Designing a minibinder for RlmB, a 23S rRNA methyltransferase

The target is 23S rRNA (guanosine(2251)-2'-O)-methyltransferase RlmB, from Cyanobacteriota.

Target sequence: MTPKKPFPKSPRGNKRTDRPIFKGKSRKPLRGDRDRPDSDGDSGDLIYGRHSVLSALENQHTFHRIWITPQLRYDPRFHSAIEQAKANGATVDEVDFRRLDQMTQGRTHQGVAAQLSPYRYIELAELIERALAASENPVIVIGDGINDPHNLGAVVRTAEAIGAQGLVIPQRRAVGITSTVMKVAAGALETFPVARVVNLSRALEALKEAGFWIYGTAANAKDSVHRLDFSGPIALVVGSEGEGLSLLTQRHCDFLISIPLQGKTPSLNVSVATGMVLYEIFRQRWGQTLHLDRVKKSD

Starting minibinder sequence: DEEEEEEIEFLEEIIKILKKRRRRLRKAIKRLKKRKEKRKKKGGDDEETEILETAIRILERIYDRTNRKLKAAKRKLRR

Here is the predicted structure of the unmutated complex.
């Protein structure tokens, strides 16, 4: 029954909203006295209010997402700062006051709220150039719709540890690099570059234009992972657990590949599947080096 | 016989893939060389230019390796 940390739990309660239904009652907090039970669904630091958000923008904080009313978005003080944040990878949503009231649980938001990101994304073009300069066999992982921060963190951790060059994720319909992802990644994000892109299809085409060969994972793909040659620049596209790769993403892949499974379970957890494919990719590279030495000697 | 025909079809498929990879690499090298030239004209940072130069050299090595694989596959197809 202990929460994950043995620390003194937060007294601040917290709990939820549950649901207006009515079960009893929502503990919708009064303004000003609300606790923050955002314990297990924590998605990073939410700030709100014109001063707080503007100050964070001006102090070079990185944002995962900004929610702002249309009126405020085009206010001269905000317009320039918001455009810079978008250029740095933040997703900007125009919302009405009611949505902001819900998100802030009735706190005074003044028309704007933002989720800080603990992570600074890299531009896709820079990621590609650095990957090509770093290896004759660079590997970039692409997440197509990974929404669970635990899965994304595990993918990052595995990719960094095994020696891939970076990760690309879309801005929408996917989790970004949140505090939870950072925790799960176990420090890998200190050095592992992630690009966040608006349009995944265009990112895949940019990778092709840079010489990458695109492999997408699909449970029923006719090419098994162990049969393919993974030399040269490659991108590995992994999809969501529920839907796999979108059809549009599949069309941009040069190959679809599968891990052969003999049991009754139809698919693997996405981070596990990613790890298995990455291991085969890198096994081919390590085996060549070790194999040459051992073959010359043994009989 | 059937085994020999299957091996020929496999080699032909490999050759098609290698030709496509070679063409993609050639285009990528051309694009990077253009980008390096543009960056030099704008007075770009020396480090950024060196990254591009390194990427170009590596892609050229990958291109040469792909060419050697293609030649070897064509040689096997002729027997």

Structures and binding outcomes alike are computed from models of the two proteins together; none is measured.

The starting design is the first incumbent. On its first helix, Arg24 pairs with the target's Asp254, hydrogen-bonds to the backbone of Phe212 and lies against Lys208, Gly211 and Trp213. On its second helix, Ile58 touches Ala133, Ser135 and Glu136, and Leu59 touches Leu132. What happens in a mutant with Arg24Leu, Ile58Thr and Leu59Ile together? It is predicted to diminish binding severely. Leu24 now meets only the target's Glu209, while Thr58 hydrogen-bonds to the backbone of Leu132 and Ile59 moves to Ala210. The whole binder shifts. A likely factor is that leucine, being uncharged, cannot replace arginine's salt bridge, but the three mutations are not separated.

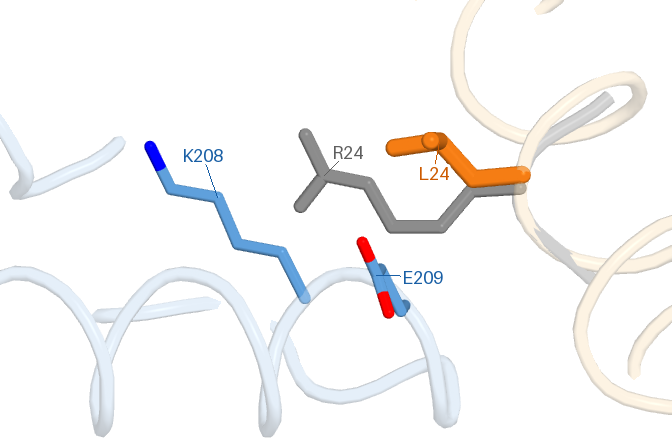
Arg24Leu near the target's Lys208 and Glu209, with the old side chain gray, the new one orange, the target's residues blue, and the old binder laid onto the new pose. Only one of the repeated predictions is pictured each time, with dashes for its possible hydrogen bonds; the text counts only contacts that most of the models share.

Now take the far end of the first helix, where the binder's Arg39 forms a salt bridge with the target's Glu129. Does Arg39Asn keep enough of that? The mutant ranks worse in silico, and the incumbent stays. Asn39 makes no lasting contact with the target, and the binder's Leu52 also loses its contact with Glu129. The inference is simple: asparagine has no charge with which to answer the glutamate.

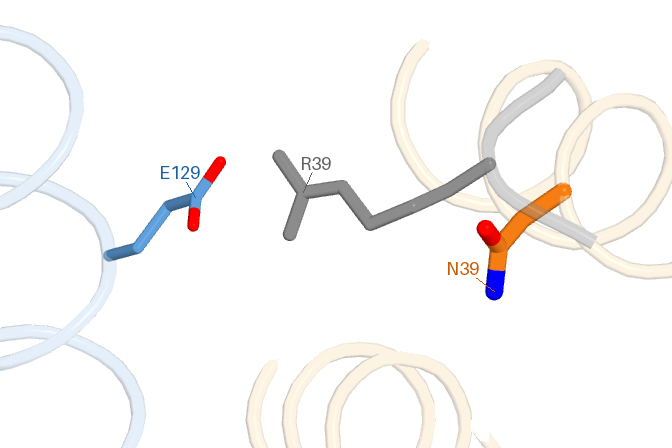
Arg39Asn beside the target's Glu129.

The binder's Ala55 sits on the second helix, against the target's Leu132 and Ala133. Is there room for a large aromatic ring, as in Ala55Tyr? The modelled interface deteriorates badly, so alanine remains. The model offers no dependable placement for the mutant, and Tyr55's contacts cannot be read. Size is the plausible problem, since tyrosine is far bulkier than alanine.

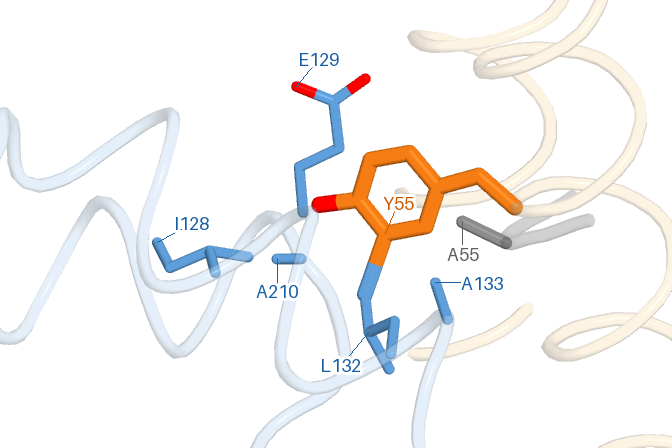
Ala55Tyr near the target's Ile128, Glu129, Leu132, Ala133 and Ala210.

Suppose three contacts change at once: Arg39Glu, Ile51Ala and Lys69Thr. In the incumbent, Arg39 pairs with the target's Glu129, Ile51 rests on that same glutamate, and Lys69 pairs with Asp229 and hydrogen-bonds to Ser231. Can the interface absorb all three? The combination is predicted to be highly damaging and is dropped. No reliable pose emerges to show the new contacts. Glu39 would bring negative charge towards a negative residue, which may contribute, but the shares of the three mutations remain unknown.

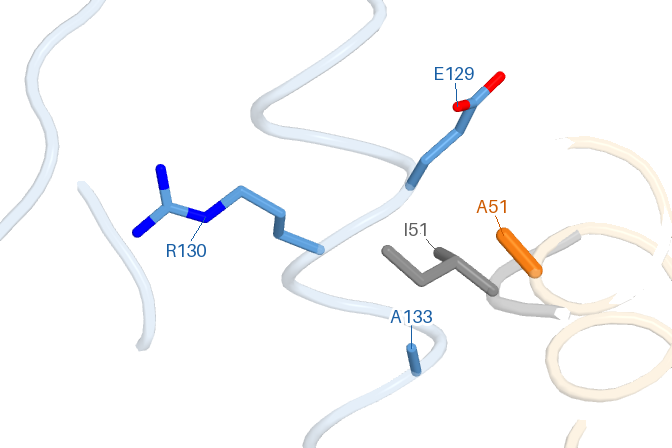
Ile51Ala near the target's Glu129, Arg130 and Ala133.

Back to the binder's Ile58, which touches the target's Ala133, Ser135 and Glu136. What if this greasy side chain becomes polar, through Ile58Asn alone? The mutant outperforms the incumbent in silico and replaces it, so Asn58 is carried forward. Asn58 hydrogen-bonds to the backbone of Leu132 and Ala133 while still touching Glu136. Those polar contacts, which isoleucine's side chain cannot make, probably explain the gain.

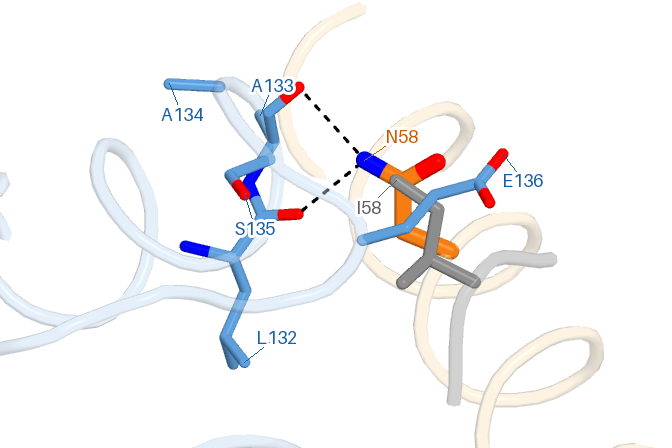
Ile58Asn beside the target's Leu132, Ala133, Ala134, Ser135 and Glu136.

With Asn58 in place, consider Ile17Met, Arg24Glu and Arg31Ile on the first helix. The binder's Ile17 lies on the target's Phe255, Arg24 holds Asp254, and Arg31 rests on Glu209. Do the replacements serve as well? Binding is predicted to diminish sharply, and the incumbent stands. Met17 still reaches Phe255, but Glu24 and Ile31 keep only marginal contacts. Reversing the charge at position 24, opposite Asp254, is a likely part of the trouble, though the mutations came as a set.

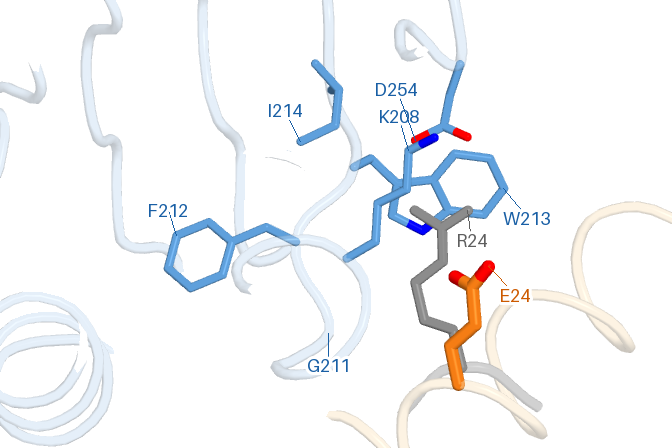
Arg24Glu near the target's Lys208, Gly211, Phe212, Trp213, Ile214 and Asp254.

If a ring is one way to enlarge the binder's Ala55, a long, flexible, charged chain is another. Would Ala55Lys fit against the target's Leu132 and Ala133? This mutant ranks far worse, and Ala55 stays. Again the model gives no trustworthy placement, so the lysine's contacts are unknown. Lysine is both larger than alanine and charged, and either property could be at fault beside these nonpolar neighbours.

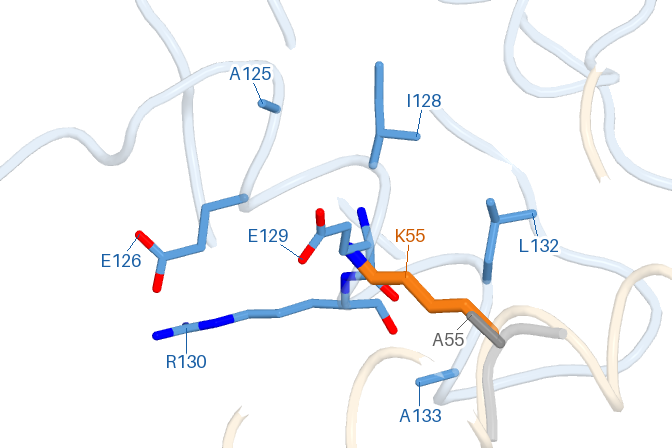
Ala55Lys near the target's Ala125, Glu126, Ile128, Glu129, Arg130, Leu132 and Ala133, with the mutant laid onto the earlier design's pose.

Asparagine and aspartate are close in size but differ in charge. What follows from Asn58Asp, made together with Glu3Ser and Phe10Asp, two positions with no lasting target contact? The modelled interface deteriorates greatly, and the mutant is set aside. The binder adopts a different pose, in which Asp58 only grazes the target's Arg227 and its former hydrogen bonds to the backbone of Leu132 and Ala133 are gone. Asp58's negative charge may suit the old site near Glu136 poorly, but the other two mutations could also matter.

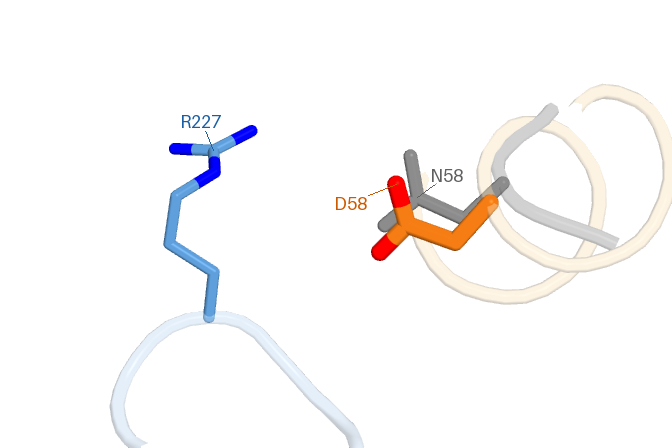
Asn58Asp near the target's Arg227, with the old binder laid onto the new pose.

Next come Glu7Asp, Leu25Arg and Arg31Ser. The binder's Glu7 and Leu25 make only slight contact, with the target's Lys297 and Gly211, while Arg31 rests on Glu209. Does rearranging this helix pay? The prediction is essentially unchanged, and the incumbent is kept. Arg25 gains a hydrogen bond to the backbone of Gly211, whereas Ser31 loses steady contact. Elsewhere, the binder's Arg21 gains a salt bridge with Asp229, and Leu59 gives up Leu132. Gains and losses may offset one another.

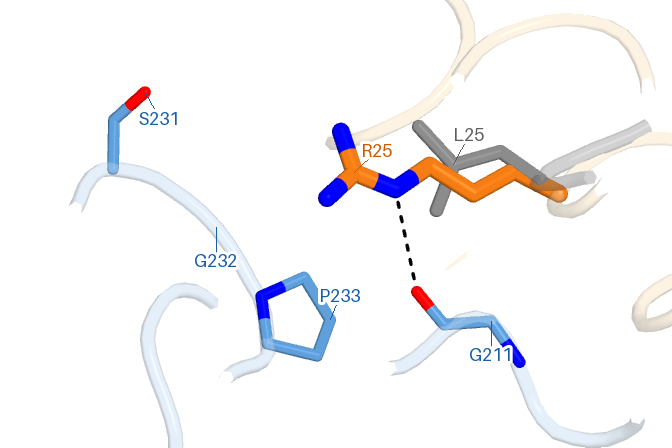
Leu25Arg near the target's Gly211, Ser231, Gly232 and Pro233.

Three neighbours on the second helix can change together: Thr54His, Ala55Phe and Ile62Val. In the incumbent, Thr54 touches the target's Ala133, Ala55 touches Leu132 and Ala133, and Ile62 touches Glu136 and Pro233. Is the surface forgiving here? The set is predicted to be severely damaging and goes no further. With no dependable pose, the new contacts stay hidden. Added bulk at positions 54 and 55 is a reasonable suspect, though neither is isolated.

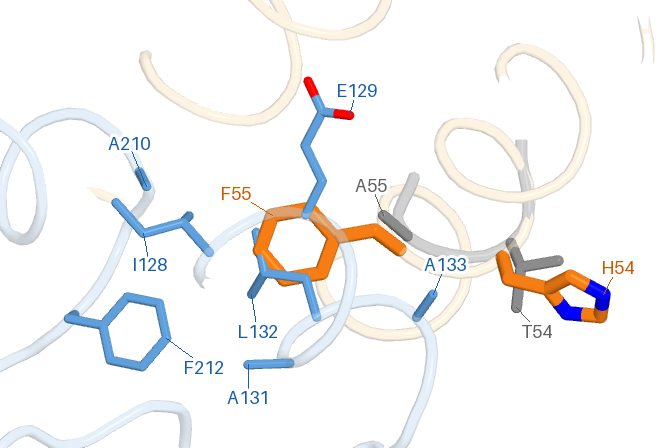
Ala55Phe and Thr54His near the target's Ile128, Glu129, Ala131, Leu132, Ala133, Ala210 and Phe212, with the mutant laid onto the earlier design's pose.

What if tyrosine at position 55 comes with changes elsewhere, as in Lys20Arg, Ala55Tyr and Arg65Val? The mutant underperforms by a wide margin in silico, leaving the incumbent in place. This time Tyr55 has a visible position, touching the target's Leu132 and Ala210 and hydrogen-bonding to the backbone of Ala210. Arg20 keeps Trp213, but Val65 loses the salt bridge to Glu136. The binder shifts, and its Arg39 lets go of Glu129. Tyrosine's bulk may force that shift, so new contacts need not mean a better fit.

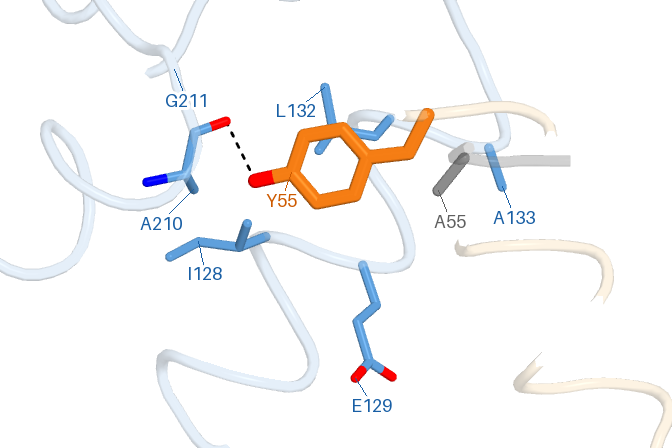
Ala55Tyr near the target's Ile128, Glu129, Leu132, Ala133, Ala210 and Gly211.

Far from the main contacts, the binder's Glu3 has no steady partner on the target. Does shortening it, through Glu3Asp, matter? It is predicted to be tolerated, with no real change in rank, and the incumbent keeps Glu3. Asp3 has no steady partner either. The mutation preserves the charge and alters no listed contact, which fits the flat result.

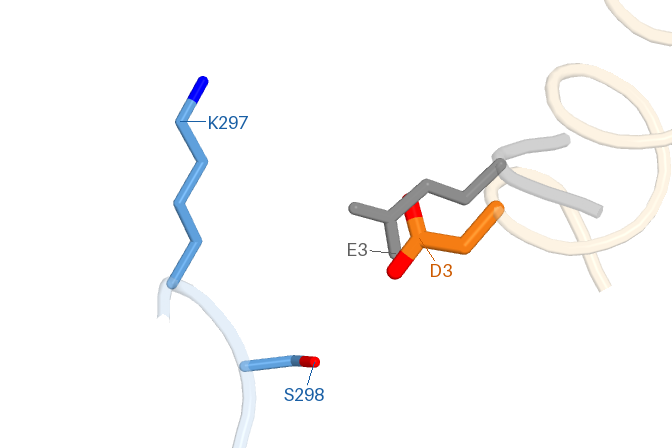
Glu3Asp near the target's Lys297 and Ser298.

Could a greasier second helix do better, with Leu52Tyr, Ala55Leu and Asn58Leu? The binder's Leu52 rests on the target's Glu129, Ala55 on Leu132 and Ala133, and Asn58 bonds to the backbone of those last two. Binding is predicted to diminish drastically, so all three mutations are discarded. The pose is too uncertain to reveal new contacts. Leucine's side chain cannot make Asn58's hydrogen bonds, a probable cost, but the individual contributions are unresolved.

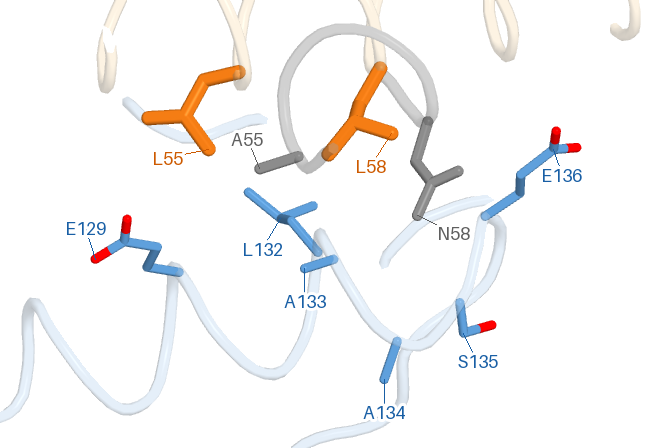
Asn58Leu and Ala55Leu near the target's Glu129, Leu132, Ala133, Ala134, Ser135 and Glu136.

The binder's Arg61 both touches the target's Glu136 and forms a salt bridge with it. How much does that charge count, if Arg61Gln removes it? Very little: the mutant ranks about level, and the incumbent remains. Gln61 still touches Glu136, and the binder's Arg21 gains a hydrogen bond to Tyr215. The retained contact may be enough, especially as the binder's Arg65 also pairs with Glu136.

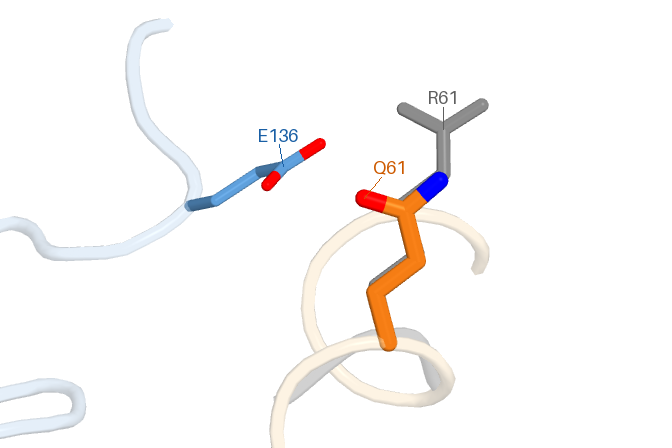
Arg61Gln beside the target's Glu136.

Now consider three modest exchanges: Arg21Lys, Glu37Arg and Ile62Val. The binder's Arg21 lies on the target's Trp213 and hydrogen-bonds to the backbone of Ser231, Glu37 has no steady contact, and Ile62 touches Glu136 and Pro233. Do they add up to anything? Together they are predicted to be advantageous, and all three join Asn58 in the new incumbent. Lys21 keeps Trp213 but loses the bond to Ser231, Val62 keeps both its neighbours, and Asn58 now also touches Ser135. These contacts do not clearly explain the improvement, and no single mutation can claim it.

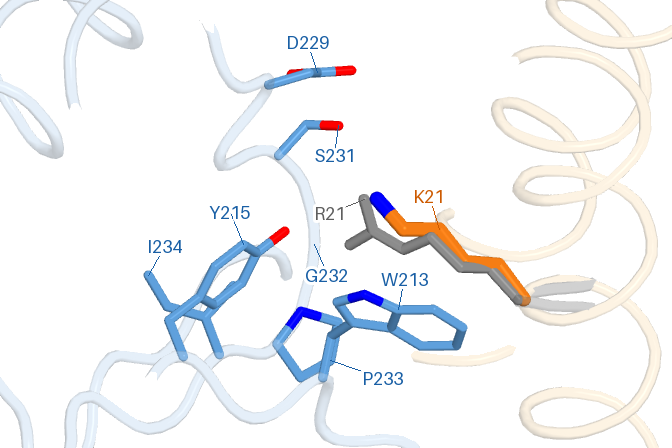
Arg21Lys near the target's Trp213, Tyr215, Asp229, Ser231, Gly232, Pro233 and Ile234.

From this incumbent, what do Lys21Leu, Ala28Asn and Arg39Tyr do together? The binder's Lys21 lies on the target's Trp213, Ala28 on Ala210, and Arg39 pairs with Glu129. The modelled interface deteriorates heavily, and the incumbent survives. Leu21 keeps Trp213, and Asn28 even adds a hydrogen bond to the backbone of Ala210. But Tyr39 finds no steady contact, the binder shifts, and its Arg24 loses its bond to the backbone of Phe212. Losing the positive charge opposite Glu129 is one plausible cause among the three mutations.

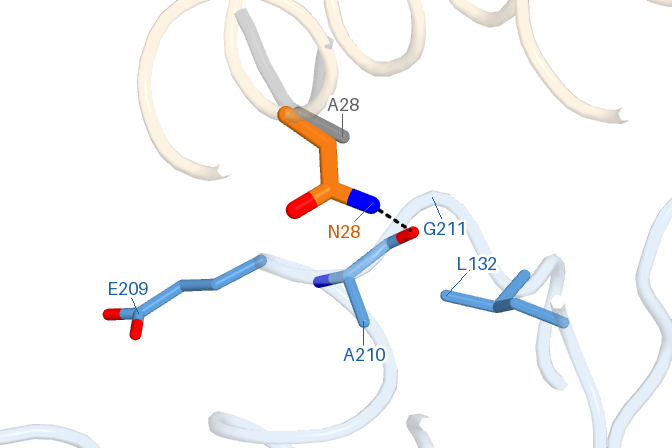
Ala28Asn near the target's Leu132, Glu209, Ala210 and Gly211, with the old binder laid onto the new pose.

The best design overall is therefore the starting binder with Arg21Lys, Glu37Arg, Ile58Asn and Ile62Val, predicted to bind better than the start.

Final minibinder sequence: DEEEEEEIEFLEEIIKILKKKRRRLRKAIKRLKKRKRKRKKKGGDDEETEILETAIRNLERVYDRTNRKLKAAKRKLRR

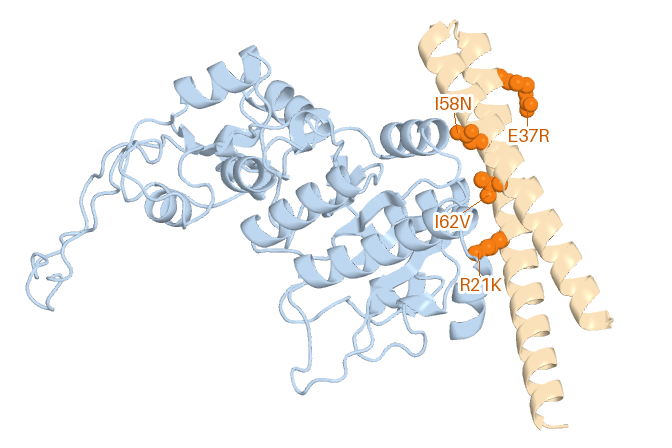
The whole final complex, with the target pale blue, the binder pale orange and the side chains that differ from the start shown as orange spheres.

What, then, does this target want from a binder? The predictions favor a small residue at position 55, against Leu132 and Ala133: alanine outranks tyrosine and lysine tested alone, and sets containing phenylalanine or leucine also fail. At position 58 they favor asparagine, which is neutral and able to bond to the backbone of Leu132 and Ala133. It beats isoleucine directly, while threonine, aspartate and leucine appear only in losing sets.

Positive charge suits position 39, facing Glu129; asparagine alone is worse there, and glutamate and tyrosine fail in company. Arginine also looks valuable at position 24, between Asp254 and the Phe212 backbone, though its replacements were never tested alone. Position 61 is more lenient, accepting glutamine in place of arginine. At position 21, lysine belongs to a winning set, but its own effect is unknown. The changes to avoid are bulk at position 55 and the loss of positive charge at position 39, and a new contact should not be trusted if the rest of the binder must shift to make it.